User: The target is a bacterial EndoU nuclease domain-containing protein from Lachnospiraceae.

Target sequence: MLETSYGKSTLNSLKNTENFTDSAIEHIFEGQVNARGKAVGYHYKGIEGTSGNVIPGTESSVNNIGVYKAQVEVNGIPKTANGGFSTFYSKNLSPQQVVDAINEAYSNCELKLGTRNTYQGVANNGMKIDMFLDQSGKIISAFPEE

Starting antibody Fv, with heavy (HC) and light (LC) chains each numbered sequentially: VH: EVQLVQSGAEVKKPGASVKVSCKASGYDFTFFNMYWVRQAPGQGLEWIGEIDPSNGKTNFNEKFKSRATLTVDTSTSTAYLELSSLRSEDTAVYYCARGPPYNYWGQGTLVTVSS VL: DIQMTQSPSSLSASVGDRVTITCKASQNIIRRVAWFQQKPGKAPKGLIRSNGKLGSGVPSRFSGSGSGTDFTLTISSLQPEDFATYYCQQHYNSLKTFGQGTKVEIK

This is the structural model for those sequences.
């Protein structure tokens, strides 16, 4: 099984990002440390040299569309929300295919049942994607649901 | 091809309950929420609620929350709307629809509530 | 509760006319609006969602615009099959409120 690895410059060449906030690509693909010092985001493993890293030995098994969970850190700071876990897009998707799936889900998203501010849509392959949106309706964060 | 087939028309007395079924085919039933909408004669569309068939979670229009129950049977790919304490203003065509982008609708079920 | 107010309630138009239907939300809903078409005796059909994206098989003469509280459905050149009732719906919050509808009739 070959793991595909992408250089960090791949993030600069992503297309169809007009529905994303300026920081959303970084949030999704690299993770961020917010103004309160908390590690947030990081939902795709396959970009070299990102601030986000999977903590070894914490990856779950994958589901039928390749979605999995793992504990993460960003710039050496462990994530504390959700038990430290992020959900991850399939390792078989390229960064551009992740963006395309997010745009597919975005086109049909609605407020997720049982939440006040989480939107959920469905990509063409049946993957449910949860999103936070800003006041203009742009994507702040998008992560797969298992 | 995606199809949603609803149960037949019902005539009920005030105070009774009705249960409308919506059988889905042509897709993975658990991938999409099921929407319920009604339309009284000569009136507009009114959203009732929705259910996520993968986990049974529901959400309701506040107007219906105390009287409506949404359930699913994943083994038969069927969604159900039950509406209790019926009154004459509940007379309407009731529709199911597959969640976003709502391309697929059932044929509608007329429920008539009369004394 | 978010109110969705459509105007006009009805309109008469001829084939080829440009038709504009408006929908006003009682609060900012951030483009979380959908438009539906319904012909007599038929179930509704989705036309346009949030980002102005046309539903599958929806002709390009249909367009949606607006943000915040004010939204517009436009039919650039009305066709005979477009005589129907049109509804907006907010899907910003869990209540998914429909507008009251706008009937488009033959002049």
């Amino acid at each position: 099984m070959l793991e595909t690895s992408y250089g960090k410059s791949t993030l600069n060449s992503l297309k169809n990002t007009e529905n994303f906030t300026d920081s959303a690509i970084e949030h999704i693909f690299e993770g961020q440390v917010n103004a309160r010092g908390k590690a947030v985001g990081y939902h795709y493993k396959g970009i070299e040299g990102t601030s986000g890293n999977v903590i070894p030995g914490t990856e779950s098994s994958v589901n039928n569309i390749g979605v999995y969970k793992a504990q993460v850190e960003v710039n050496g700071i462990p994530k504390t929300a959700n038990g430290g876990f992020s959900t991850f897009y399939s390792k078989n998707l390229s960064p551009q295919q992740v963006v395309d799936a997010i745009n597919e889900a975005y086109s049909n998203c609605e407020l997720k049942l049982g939440t006040r501010n989480t939107y959920q849509g469905v990509a063409n392959n049946g993957m449910k994607i949860d999103m936070f949106l800003d006041q203009s309706g742009k994507i702040i964060s998008a992560f797969p649901e298992e | 091809e995606v199809q949603l087939v609803q149960s037949g028309a019902e005539v009920k007395k005030p105070g009774a309950s009705v249960k409308v079924s919506c059988k889905a085919s042509g897709y993975d039933f658990t991938f999409f929420n099921m929407y319920w909408v009604r339309q009284a004669p000569g009136q507009g569309l009114e959203w009732i609620g929705e259910i996520d068939p993968s986990n049974g979670k529901t959400n309701f229009n506040e107007k219906f929350k105390s009287r409506a129950t949404l359930t699913v049977d994943t083994s038969t790919s069927t969604a159900y709307l039950e509406l209790s304490s019926l009154r004459s203003e509940d007379t309407a065509v009731y529709y199911c629809a597959r969640g976003p982008p709502y391309n697929y609708w059932g044929q509608g079920t007329l429920v008539t509530v009369s004394s | 509760d978010i109110q969705m107010t459509q105007s006009p309630s009805s309109l008469s138009a001829s084939v080829g006319d440009r038709v504009t239907i408006t929908c006003k939300a009682s609060q900012n809903i951030i483009r979380r609006v959908a438009w539906f078409q319904q012909k007599p005796g038929k179930a509704p059909k989705g036309l346009i969602r949030s980002n102005g994206k046309l539903g599958s098989g929806v002709p390009s003469r249909f367009s949606g615009s607006g943000s915040g509280t004010d939204f517009t459905l436009t039919i650039s050149s009305l066709q005979p099959e477009d005589f129907a009732t049109y509804y907006c719906q907010q899907h910003y919050n869990s209540l998914k409120t429909f507008g009251q509808g706008t009937k488009v009739e033959i002049k």

Expert: All structures and outcomes here are computed predictions, untested by experiment.

User: Would HC P100G make the binder hold the target more firmly?

Expert: Yes, it is predicted to, and this variant becomes the reference. The starting design has no reliable placement, whereas G100 in CDR-H3 makes a backbone hydrogen bond to target E110. Glycine's flexibility and backbone NH, both missing in proline, may allow this.

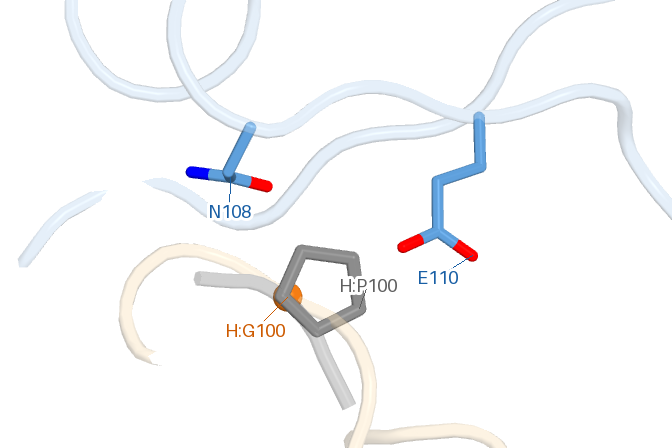
HC P100G near target N108 and E110, with the old side chain gray, the new orange and target residues blue. Throughout, dashed lines are the polar contacts of just the one model drawn; the text goes by what most predictions agree on, which may be fewer bonds.

User: My colleague thinks HC F32S with LC S50G binds more poorly than the reference. Is that so?

Expert: Yes, predicted binding weakens, so both are dropped. HC F32 in CDR-H1 rests against target V122, and LC S50 in CDR-L2 grazes target S107. After the swaps, the binder's placement is uncertain. Losing the hydrophobic ring is a plausible cause, but neither swap is tried alone.

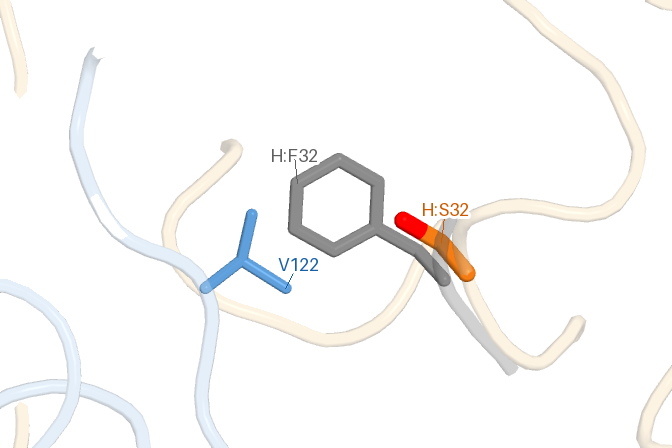
HC F32S beside target V122.

User: Does HC F31I leave binding unaffected?

Expert: No, predicted binding rises, making this the reference. In CDR-H1, F31 contacts target G126, while I31 also reaches target V122, perhaps because its branched shape suits these strands. Elsewhere, LC R32 gains packing against target C109 and LC Y92 against target Y119, though HC T30 loses its backbone hydrogen bond to target K128.

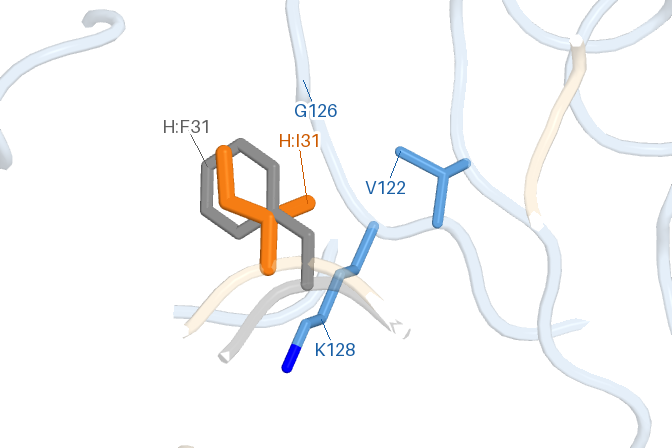
HC F31I with target V122, G126 and K128.

User: Is LC I30D with LC Y92F an improvement?

Expert: No, it is a predicted step backward, and the reference stays. I30 in CDR-L1 lies against target Y119, L133 and Q135, while D30 only brushes target S136 and G137. In CDR-L3, F92 loses Y92's backbone hydrogen bond and most of its contact with target Y119. Placing a charge beside a largely hydrophobic patch may be the cost.

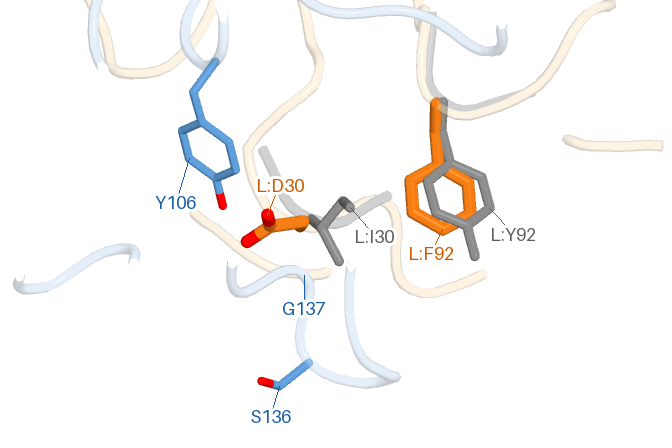
LC I30D and Y92F with target Y106, S136 and G137, the old binder overlaid on the new pose.

User: Would HC K57V with HC P101G give a firmer hold?

Expert: No, the modelled hold is about the same, and neither is kept. V57 in CDR-H2 settles against target L113, which K57 only skims. In CDR-H3, G101 gives up proline's packing against target N108 and just grazes target E110. The gain and loss may cancel.

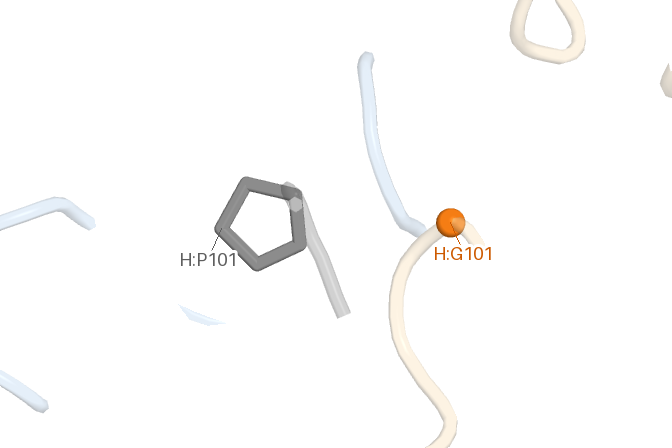
HC P101G, with the old binder overlaid on the new pose.

User: Does HC Y102D with LC R32P weaken binding, as my colleague thinks?

Expert: Yes, the prediction agrees, so the reference stands. HC Y102 in CDR-H3 hardly meets target N124, but LC R32 in CDR-L1 hydrogen-bonds to the backbone of target Y106 and C109 and lies against both, plus target Y119 and L133. Neither replacement keeps a lasting contact. Vacating the LC site probably matters more.

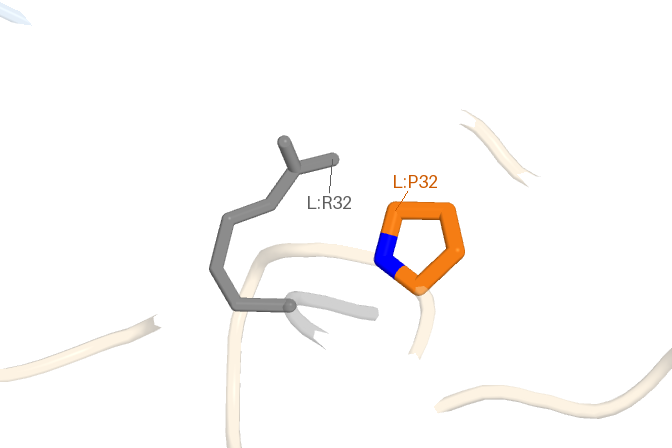
LC R32P, with the old binder overlaid on the new pose.

User: Is binding unchanged by LC R31F with LC R32I?

Expert: No, it is expected to rise, and both enter the reference. In CDR-L1, R31's hydrogen bond to target Y106 gives way to F31 nestling against target Y106, C109 and G137. I32 loses arginine's hydrogen bonds but sits against target C109, E110 and Y119. Together they suggest this patch favors nonpolar cover over positive charge.

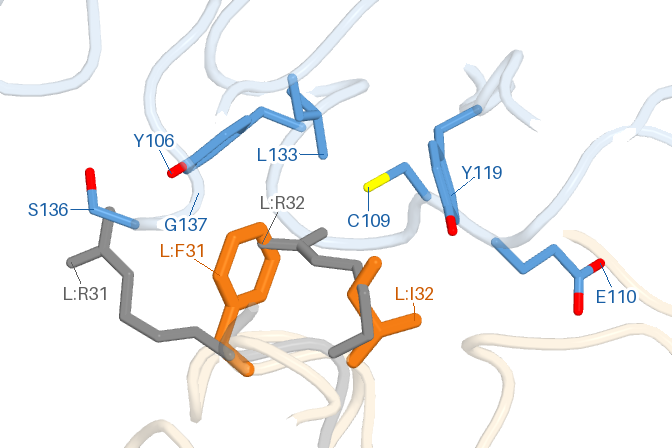
LC R31F and R32I with target Y106, C109, E110, Y119 and G137.

User: Does LC N51Y improve on the reference?

Expert: No, the two are predicted to be roughly equal, so N51 stays. This CDR-L2 swap trades contact with target S107 for packing against target N19 and Y106, plus a hydrogen bond to N19. The contacts don't explain why that brings no gain.

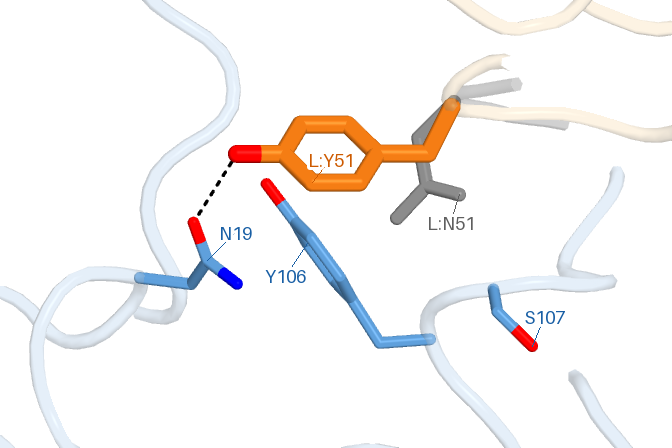
LC N51Y with target N19, Y106 and S107.

User: Would LC S50N with LC H91K tighten the grip?

Expert: Yes, the computed grip is firmer, and both carry forward. N50 keeps serine's hydrogen bonds to the backbone of target S107 and C109 and adds one to that of Y106, near a helix end. In CDR-L3, K91 turns histidine's hydrogen bond with target E110 into a salt bridge, retaining the backbone bond to target L111. Either the longer amide or the charge pairing could be responsible.

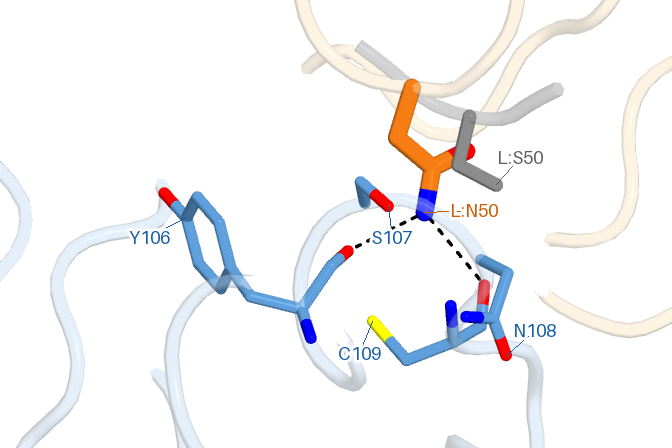
LC S50N with target Y106, S107, N108 and C109.

User: My colleague expects poorer binding from LC I30L with LC Y92F. Do you agree?

Expert: No, predicted binding is stronger, giving a new reference. L30 still contacts target G137, and F92 keeps the packing and backbone hydrogen bond with target Y119, which needs no hydroxyl. The benefit may be indirect, since LC F31 gains contact with target C109 and L133. Y92F also appears in the weaker I30D variant, which casts suspicion on that aspartate, although the surrounding residues differ.

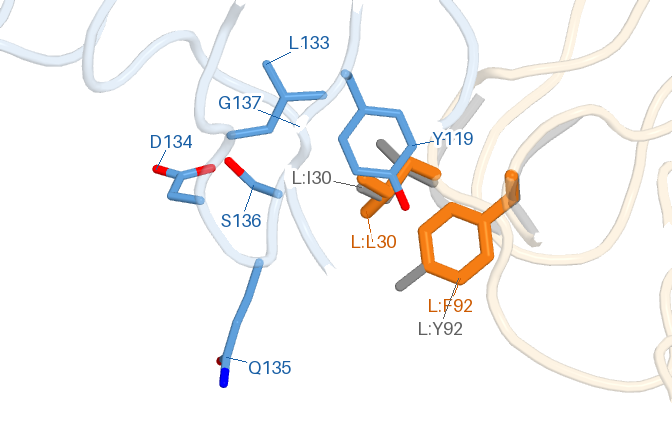
LC I30L and Y92F with target Y119, L133 and G137.

User: Does LC N50H leave binding as it is?

Expert: No, predicted binding drops, so N50 remains. Histidine presses against target S107, N108 and C109, but keeps only the hydrogen bond to C109's backbone. LC K53 also loses contact with target S107. The ring seems to match this stretch of backbone less well than the amide.

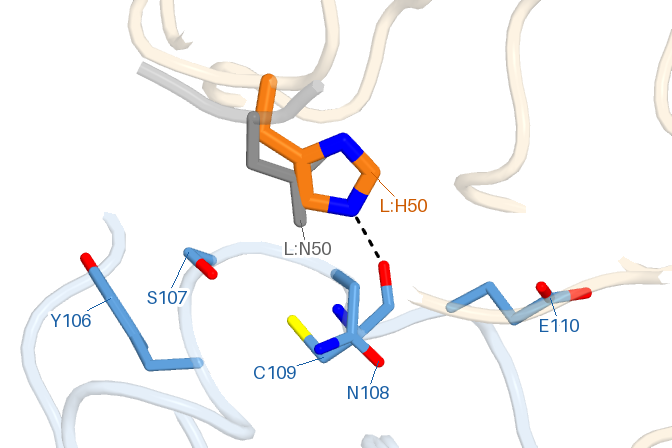
LC N50H beside target Y106 through E110.

User: Is LC F31Y with LC N50M a step forward?

Expert: No, it is a predicted step back, and both are discarded. Y31 only skims target Y106 and S136, losing F31's snug fit. M50 touches target S107 and C109 without asparagine's hydrogen bonds. The added hydroxyl, the missing amide or both could be to blame.

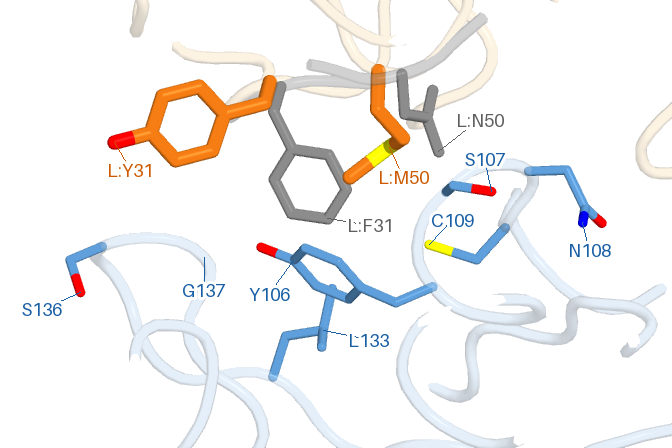
LC F31Y and N50M with target Y106, S107, C109, L133 and S136.

User: Would the binder hold more firmly with LC N51A?

Expert: No, about as firmly in the prediction, and the reference is unchanged. N51 now merely grazes target Y106, and alanine makes no lasting contact, so there seems little to lose.

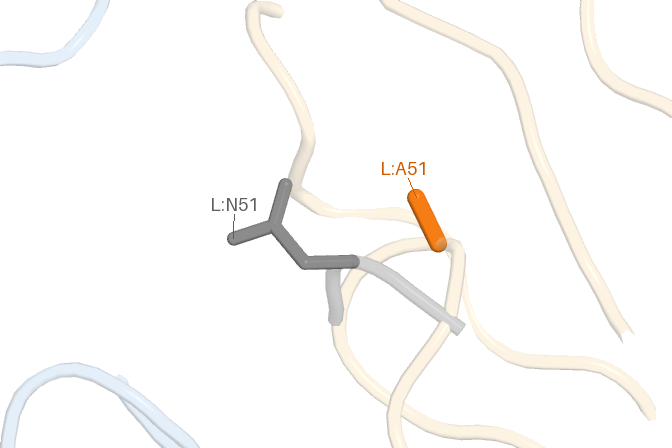
LC N51A, with the old binder overlaid on the new pose.

User: Does the HC T58S variant bind more poorly, as my colleague suspects?

Expert: No, predicted binding is comparable, and T58 stays. Either residue at this CDR-H2 position only brushes target L113. Neighboring HC N59 loses its packing there without evident cost.

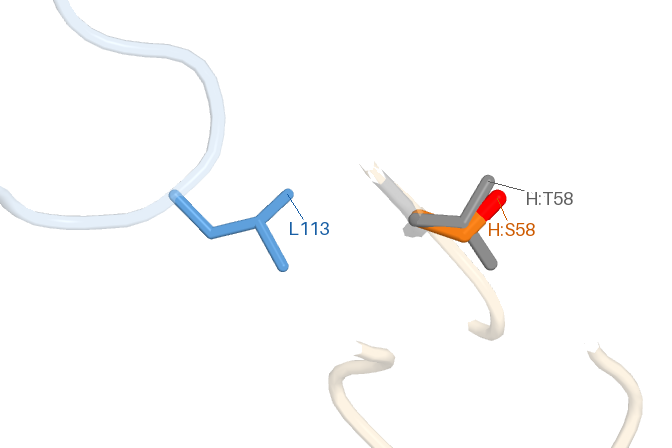
HC T58S beside target L113.

User: Is binding unaffected by HC N33L with HC Y35D?

Expert: Yes, it is predicted to be essentially unaffected, and neither is adopted. In CDR-H1, N33 lightly touches target L113, and L33 lightly touches both it and target E110. D35 loses Y35's hydrogen bond to E110, so that bond appears dispensable or compensated.

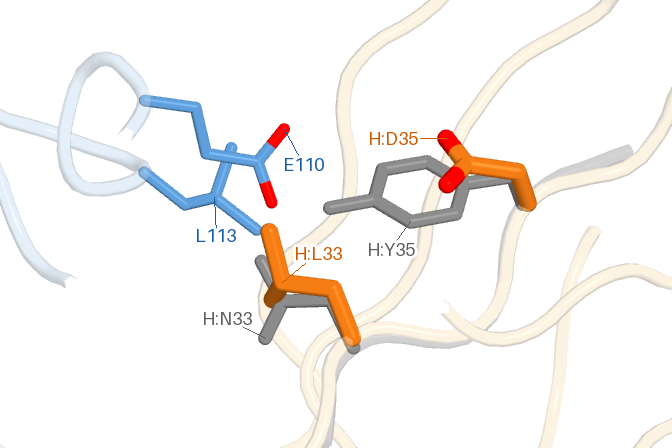
HC N33L and Y35D with target E110 and L113.

User: Which design is best overall?

Expert: The reference carrying HC F31I and P100G with LC I30L, R31F, R32I, S50N, H91K and Y92F. It is predicted to be far better than the start, with a confidently modelled interface.

Final sequence: VH: EVQLVQSGAEVKKPGASVKVSCKASGYDFTIFNMYWVRQAPGQGLEWIGEIDPSNGKTNFNEKFKSRATLTVDTSTSTAYLELSSLRSEDTAVYYCARGGPYNYWGQGTLVTVSS VL: DIQMTQSPSSLSASVGDRVTITCKASQNILFIVAWFQQKPGKAPKGLIRNNGKLGSGVPSRFSGSGSGTDFTLTISSLQPEDFATYYCQQKFNSLKTFGQGTKVEIK

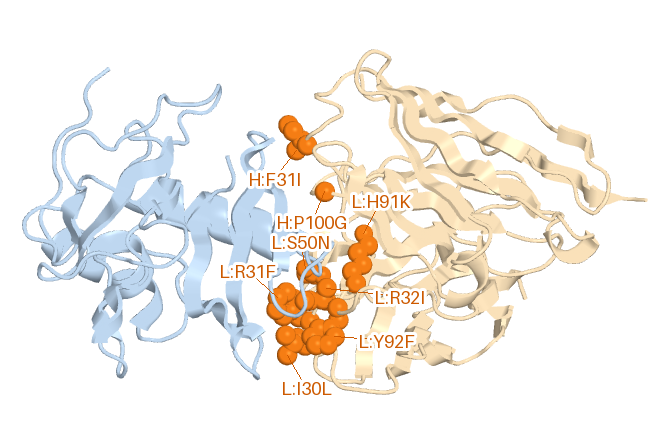
The final complex, with the target pale blue, the binder pale orange and side chains that differ from the start as orange spheres.

User: What does this target want from a binder?

Expert: The predictions favor nonpolar side chains, LC L30, F31, I32 and F92, over the patch formed by target Y106, C109, Y119, L133 and G137. They favor an amide at LC 50 for the target backbone around Y106 to C109, and lysines at LC 91 and 96 for target E110. On the HC side, they favor glycine at 100 and hydrophobic I31 and F32 against target K128 and V122.

They disfavor proline at HC 100 and histidine at LC 50. With less certainty, because the swaps come in pairs, they also argue against serine at HC 32, aspartate at LC 30, tyrosine at LC 31, proline at LC 32 and methionine at LC 50.